Minibinder designs against alpha-ribazole phosphatase

The target is alpha-ribazole phosphatase from Rhodocyclales.

Target sequence: MRLCLIRHFAPEVPPDVCYGQTDLCLKDSAEDRACRASSLRQQLDALVGPATPVFSSPLRRCTETAMALSAEIILDTRLRELHFGDWEMQAWDAIGAAGLDAWAADLAGFRPPGGETGYEVQQRALGWLREASVRHDQIVAVTHGGVMRVLQAHHQALPGAQWLQLRYEYGQLLCLDFEAGQIHAAPVQ

Starting binder: DDDDDDEEERTRDFYLRLLRILLKSGSDDSPEIEELLEKVENGEITEEIKKAIFRMFHENFQA

Modelled complex:
Amino acid sequence: MRLCLIRHFAPEVPPDVCYGQTDLCLKDSAEDRACRASSLRQQLDALVGPATPVFSSPLRRCTETAMALSAEIILDTRLRELHFGDWEMQAWDAIGAAGLDAWAADLAGFRPPGGETGYEVQQRALGWLREASVRHDQIVAVTHGGVMRVLQAHHQALPGAQWLQLRYEYGQLLCLDFEAGQIHAAPVQ
Amino acid sequence: DDDDDDEEERTRDFYLRLLRILLKSGSDDSPEIEELLEKVENGEITEEIKKAIFRMFHENFQA
């Protein structure tokens, strides 16, 4: 089974603000977006067949990216970014060094006040992947950096302590080839 | 004022920690991050430096 993950294009938001599940538009114009999407479409055409389903997070930055790639998309709320809770739309320097350190030291287990842990994101993302893989041998999903991180960590059997090394640029394509046993394997802690 | 000095020290500490997280992630931008670390350690925290740090942070971690 082949999973092609795409991180949404850059959102319209102040650069120093935490945002998670806050619903944000893309920064790019429709014209620039179409140009960047054409390059991604060419890469996808080399990796998956023309009938491959395109899933997307329902957050606008993902749906706007996904609609530039495909006329038909399938929304799934399990593909939303980590919910940062009370931190959302606050400046990172207002959140402060202690919060930043706590989050960075334990990407998998730390819960922002009112938010989600990385493990909880991994569980809902794997739930989606397991369900979608029943019907599809190839899948494209437009999602967020945090979701790509937890799925790649599962694919590579990386413990939470190593998640910090997983990084994704805006518009980055990551292709993961899963064996059947990997999809259903218990996540590494 | 003492409040101004404490705020400046807190701000420098915050950006130093953010830069250390970026280094720990193994970013390809490590030479730029090390240069920014030196500037911030010396108290140079301009808006241009803040924007560069957050651009790298968002490209690596922010959703």

All structures and changes in binding described here are predicted, not measured.

The first candidate, D13V with S27Y and Q62W, is predicted to reduce affinity relative to the starting binder. Near the binder's C-terminus, Trp62 keeps a backbone hydrogen bond to target Arg7 but packs against Phe84 and Trp103 instead of Tyr19 and Trp92. Binder Tyr27 gains contact with target Arg167 and Val13 makes no lasting contact, while binder Lys24 and Ser25 lose backbone hydrogen bonds to the target. The starting binder remains the template.

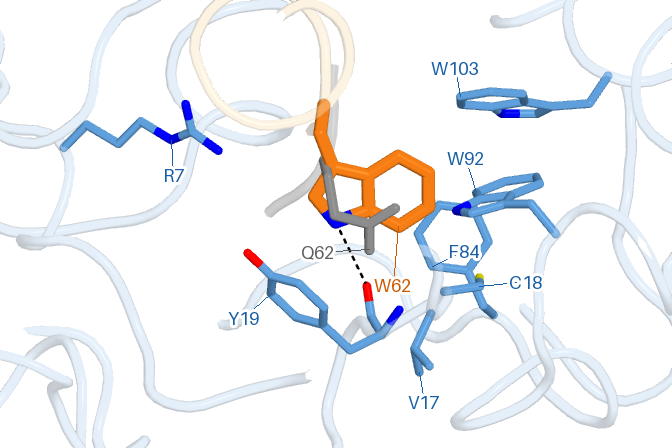
Q62W near target Arg7, Tyr19, Phe84, Trp92 and Trp103, with the old side chain gray, the new one orange and target residues blue. Throughout, dashed lines are the polar contacts of just the one model drawn; only those that persist from model to model count as bonds in the text.

F14V, L18Q and I21M, all in the binder's first helix, should come out ahead of the template. Val14 covers less than phenylalanine did but still meets target Trp92, Gly96 and Leu100, and Gln18 only grazes the surface. Met21 shifts from target Leu100 to Trp103, keeping Ala104. Less bulk and a flexible methionine may let the helix settle better, though no change is tested alone. This becomes the template.

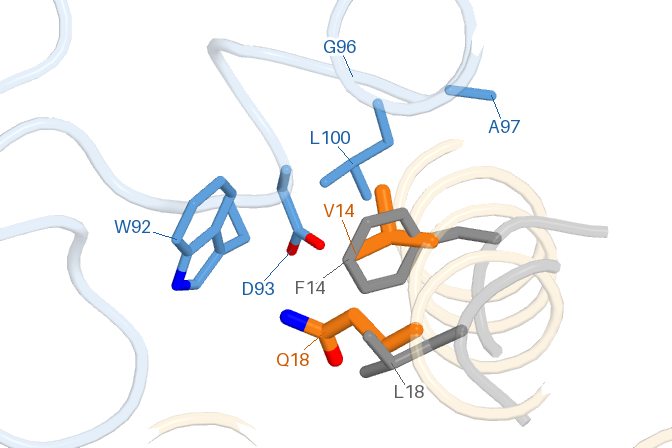
F14V and L18Q beside target Trp92, Asp93, Gly96, Ala97 and Leu100.

Introducing F57Y and A63L sharply decreases predicted affinity, and no reliable bound structure emerges. In the template, Phe57 of the third helix lies against target Trp92 and Trp103, while the terminal Ala63 hydrogen-bonds through its backbone to target His8 and His144. A buried hydroxyl or a crowded terminus could be responsible. Both changes are dropped.

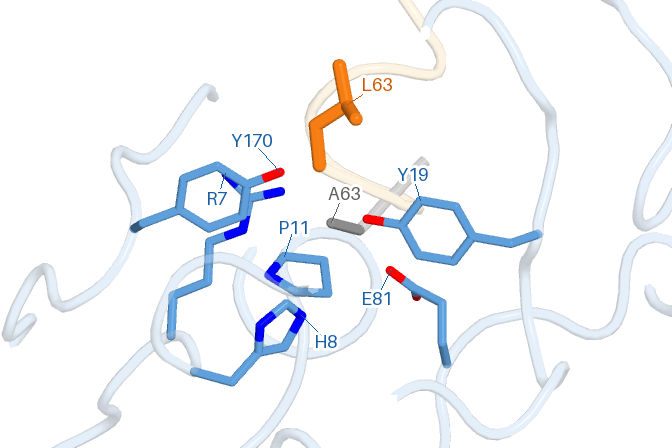
A63L among target Arg7, His8, Tyr19, Glu81 and Tyr170.

F54L with A63G is predicted to enhance affinity. In the third helix, Leu54 keeps the phenylalanine's contacts with target Pro15 and Asp16 but leaves Val13. Gly63 trades packing against target Tyr19 and Tyr170 for added backbone hydrogen bonds to Tyr19 and Glu81, suggesting that a terminus without a side chain fits this polar site more closely. The pair enters the template.

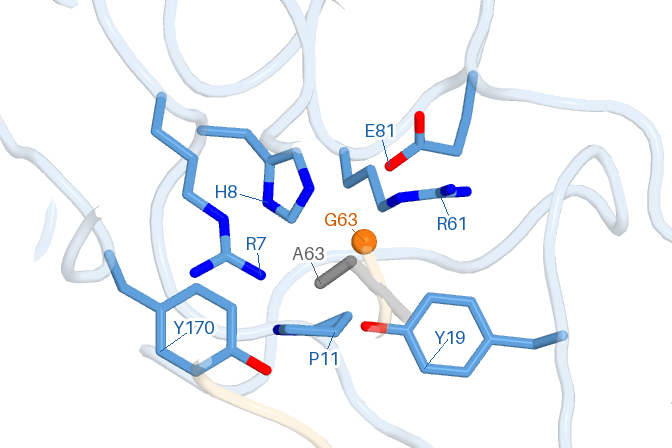
A63G among target Arg7, His8, Tyr19, Arg61, Glu81 and Tyr170.

R17L with S25L should fall behind the template. Leu17, in the first helix, reaches the same target residues as the arginine, Ala97, Leu100 and Asp101, but cannot form its salt bridge with Asp101. Binder position 25 stays peripheral. Leaving the acid without a polar partner is a plausible cost, and the template stands.

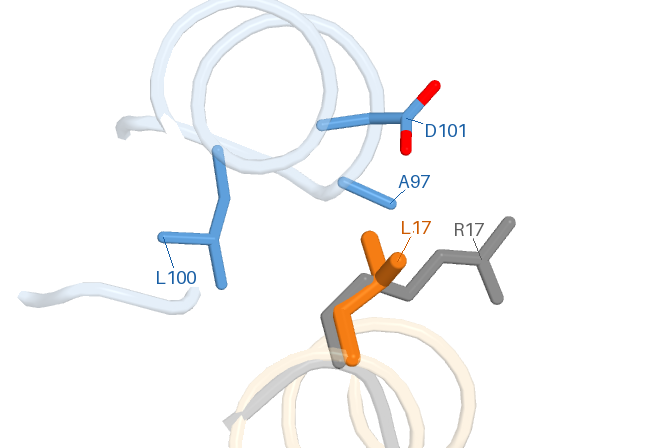
R17L facing target Ala97, Leu100 and Asp101.

Introducing S27L and N60G lowers predicted affinity. Binder loop position 27 touches target Arg167 with either side chain. Gly60 retains a backbone hydrogen bond to target Arg149 but loses the asparagine's packing against Arg167, and glycine may also loosen the end of the third helix. Neither change is kept.

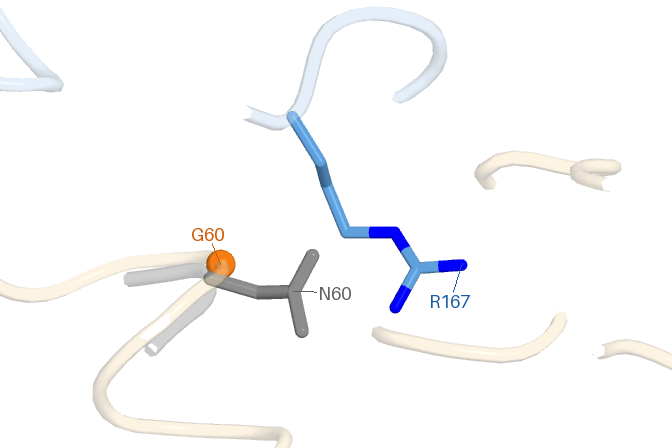
N60G beside target Arg167.

R17I with L54F is expected to weaken binding relative to the template. Like leucine, Ile17 keeps the packing and forfeits the salt bridge to target Asp101, and binder Phe57 again loses contact with target Trp103. The restored Phe54 meets target Pro15 and Asp16 just as Leu54 does, so position 17 is the likelier cause. The template is retained.

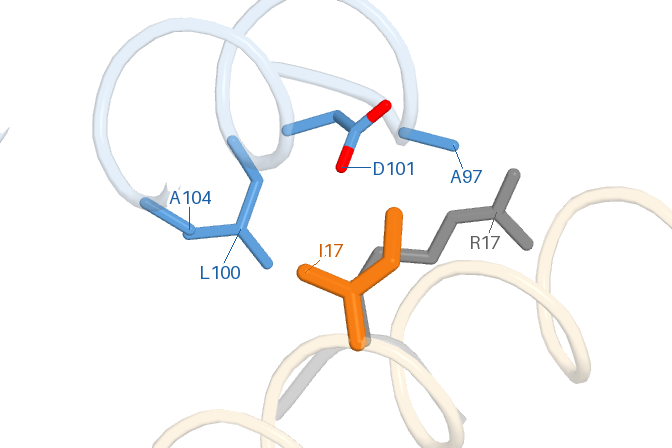
R17I facing target Ala97, Leu100, Asp101 and Ala104.

Q18L with L54H should come out level with the template. Leu18 packs against target Trp92 and Leu100, which glutamine only brushes, but binder Val14 loses Leu100 and binder His58 loses its hydrogen bond to Trp92. His54 keeps the contacts with target Pro15 and Asp16. Gains and losses may cancel, and the template stays.

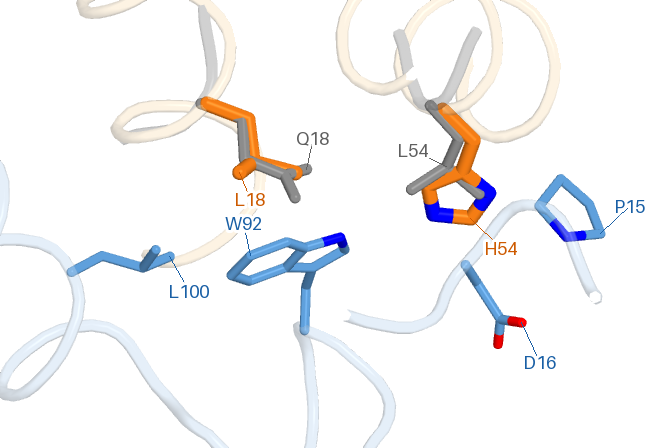
L54H and Q18L near target Pro15, Asp16, Trp92 and Leu100.

Introducing R17H and D28K greatly decreases predicted affinity. His17 replaces the salt bridge to target Asp101 with a hydrogen bond and no longer reaches Ala97. Binder loop position 28 hardly meets target Arg167 in either form, although lysine puts a like charge near it. These modest contact differences do not explain so large a drop. The pair is discarded.

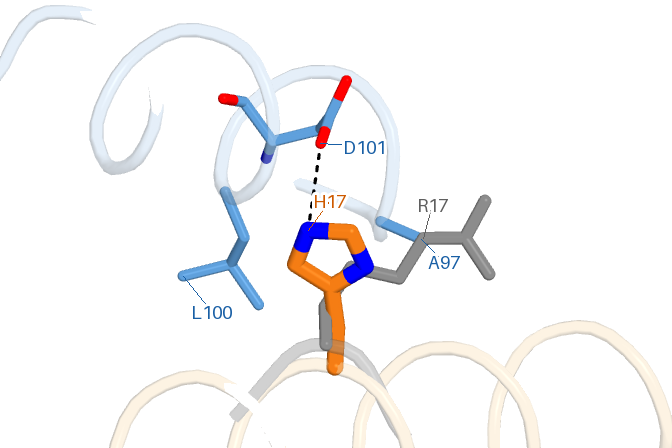
R17H facing target Ala97, Leu100 and Asp101.

Q18M with Q62V is predicted to strengthen binding. Met18 packs against target Trp92. Val62 gives up the glutamine's contact with target Cys18 and its hydrogen bond to the Tyr19 backbone, but holds its own backbone bond to Arg7 and still lies against Tyr19 and Trp92. Nonpolar side chains probably suit these aromatic surfaces, though the credit cannot be divided. This is the new template.

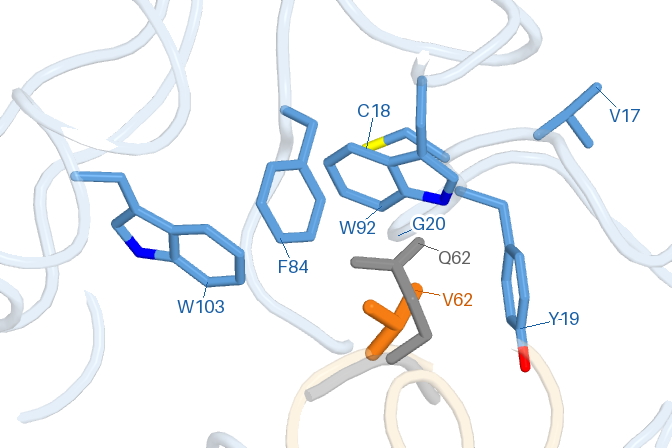
Q62V near target Cys18, Tyr19, Phe84, Trp92 and Trp103.

A52E with V62I should roughly match the template. Binder position 52, in the third helix, has no persistent target contact before or after. Ile62 keeps the valine's contacts and extends to target Phe84 and Trp103, without evident benefit. The template keeps Ala52 and Val62.

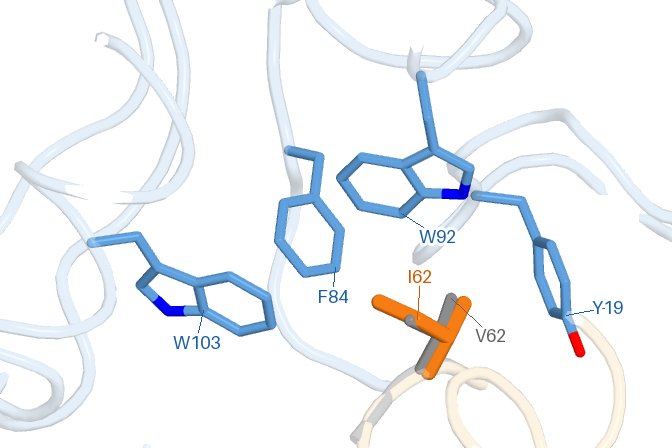
V62I among target Tyr19, Phe84, Trp92 and Trp103.

Introducing M18Y and L54W cuts predicted affinity severely, leaving no dependable model of the complex. In the template, Met18 rests on target Trp92 and Leu54 on target Asp16. Larger rings may overfill this region, although position 54 has accommodated phenylalanine and histidine. Neither change goes forward.

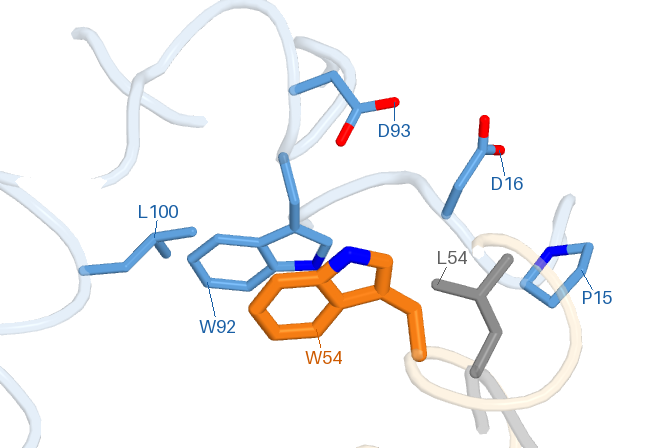
L54W near target Pro15, Asp16, Trp92, Asp93 and Leu100.

K24S, S27Q and E59D together are predicted to reduce affinity. Ser24, at the end of the first helix, loses the lysine's contact with target Leu164, while Gln27 still meets target Arg167. In the third helix, Asp59 keeps the backbone bond to target Arg7 and escapes the nearby like charge of Glu169, but loses packing against Glu169 and Tyr170. Lost reach seems to outweigh any electrostatic relief, and the template stands.

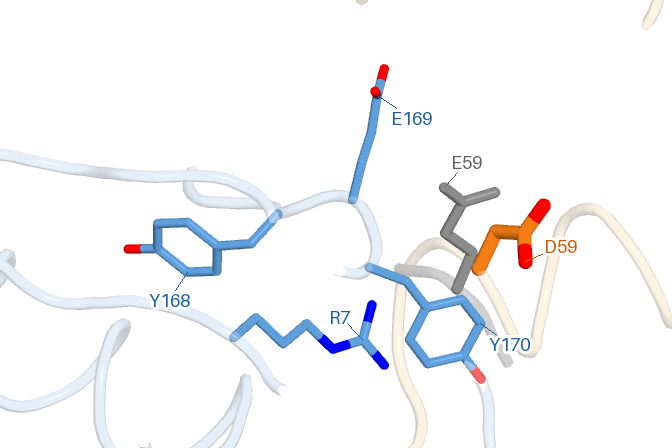
E59D near target Arg7, Tyr168, Glu169 and Tyr170.

T11R with R17S should finish about even with the template. In the first helix, Arg11 packs against target Asp93, which threonine scarcely reaches. Ser17 hydrogen-bonds to target Asp101 and still touches Ala97 and Leu100. The salt bridge thus appears dispensable here, although Arg11 may be compensating. The template is unchanged.

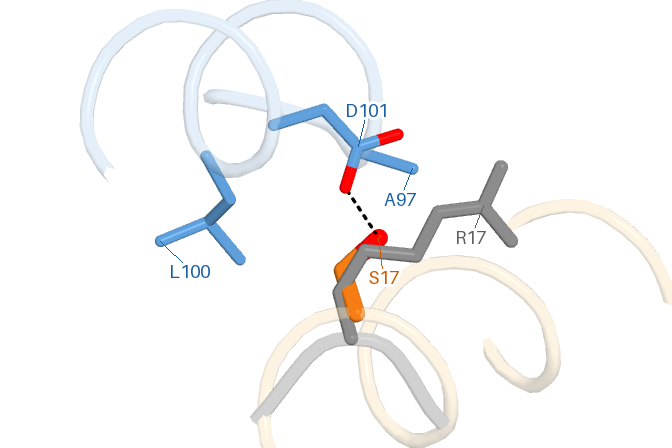
R17S facing target Ala97, Leu100 and Asp101.

Introducing D13N and D28V leaves predicted affinity about the same. Before and after, binder position 13 only skims target Ala97 and position 28 only skims target Arg167. Neither acid seems important to the interface, and the template is kept.

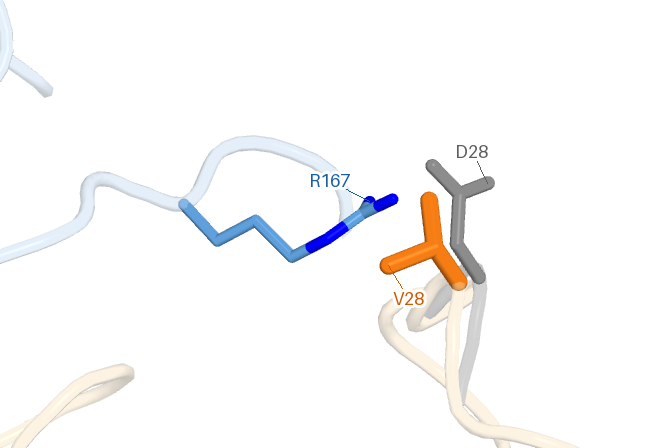
D28V near target Arg167.

The best design overall is the template formed by Q18M and Q62V. Relative to the start it carries F14V, L18M, I21M, F54L, Q62V and A63G, and it is predicted to bind far better, with a confidently modelled interface.

Final binder: DDDDDDEEERTRDVYLRMLRMLLKSGSDDSPEIEELLEKVENGEITEEIKKAILRMFHENFVG

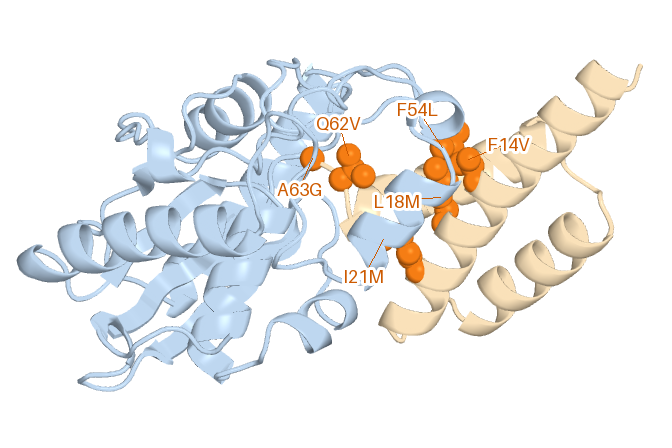
The final complex, with the target pale blue, the binder pale orange and side chains that differ from the start as orange spheres.

Against this target, the predictions favor moderately sized nonpolar side chains around its Trp92 and Trp103. The binder supplies Val14, Met18, Met21 and Val62 alongside the original Phe57, with isoleucine also tolerated at 62. Binder position 17 favors a partner for target Asp101, either arginine or, when accompanied by Arg11, serine. Binder Leu54 rests on target Asp16, and the longer side chains of Lys24 and Glu59 reach target Leu164 and Tyr170, respectively.

The binder's C-terminal stretch is held largely by backbone hydrogen bonds, from His58, Glu59 and Val62 to target Arg7, from Asn60 to Arg149 and from Gly63 to His8. The predictions favor keeping Asn60 and ending in glycine, while binder positions 13, 28 and 52 appear more permissive. They disfavor candidates carrying leucine or isoleucine at 17, His17 with Lys28, tryptophan at 54 or 62, tyrosine at 18 or 57, or leucine at 63. Because every change comes with at least one other, these preferences are firmer for the combinations than for any single residue.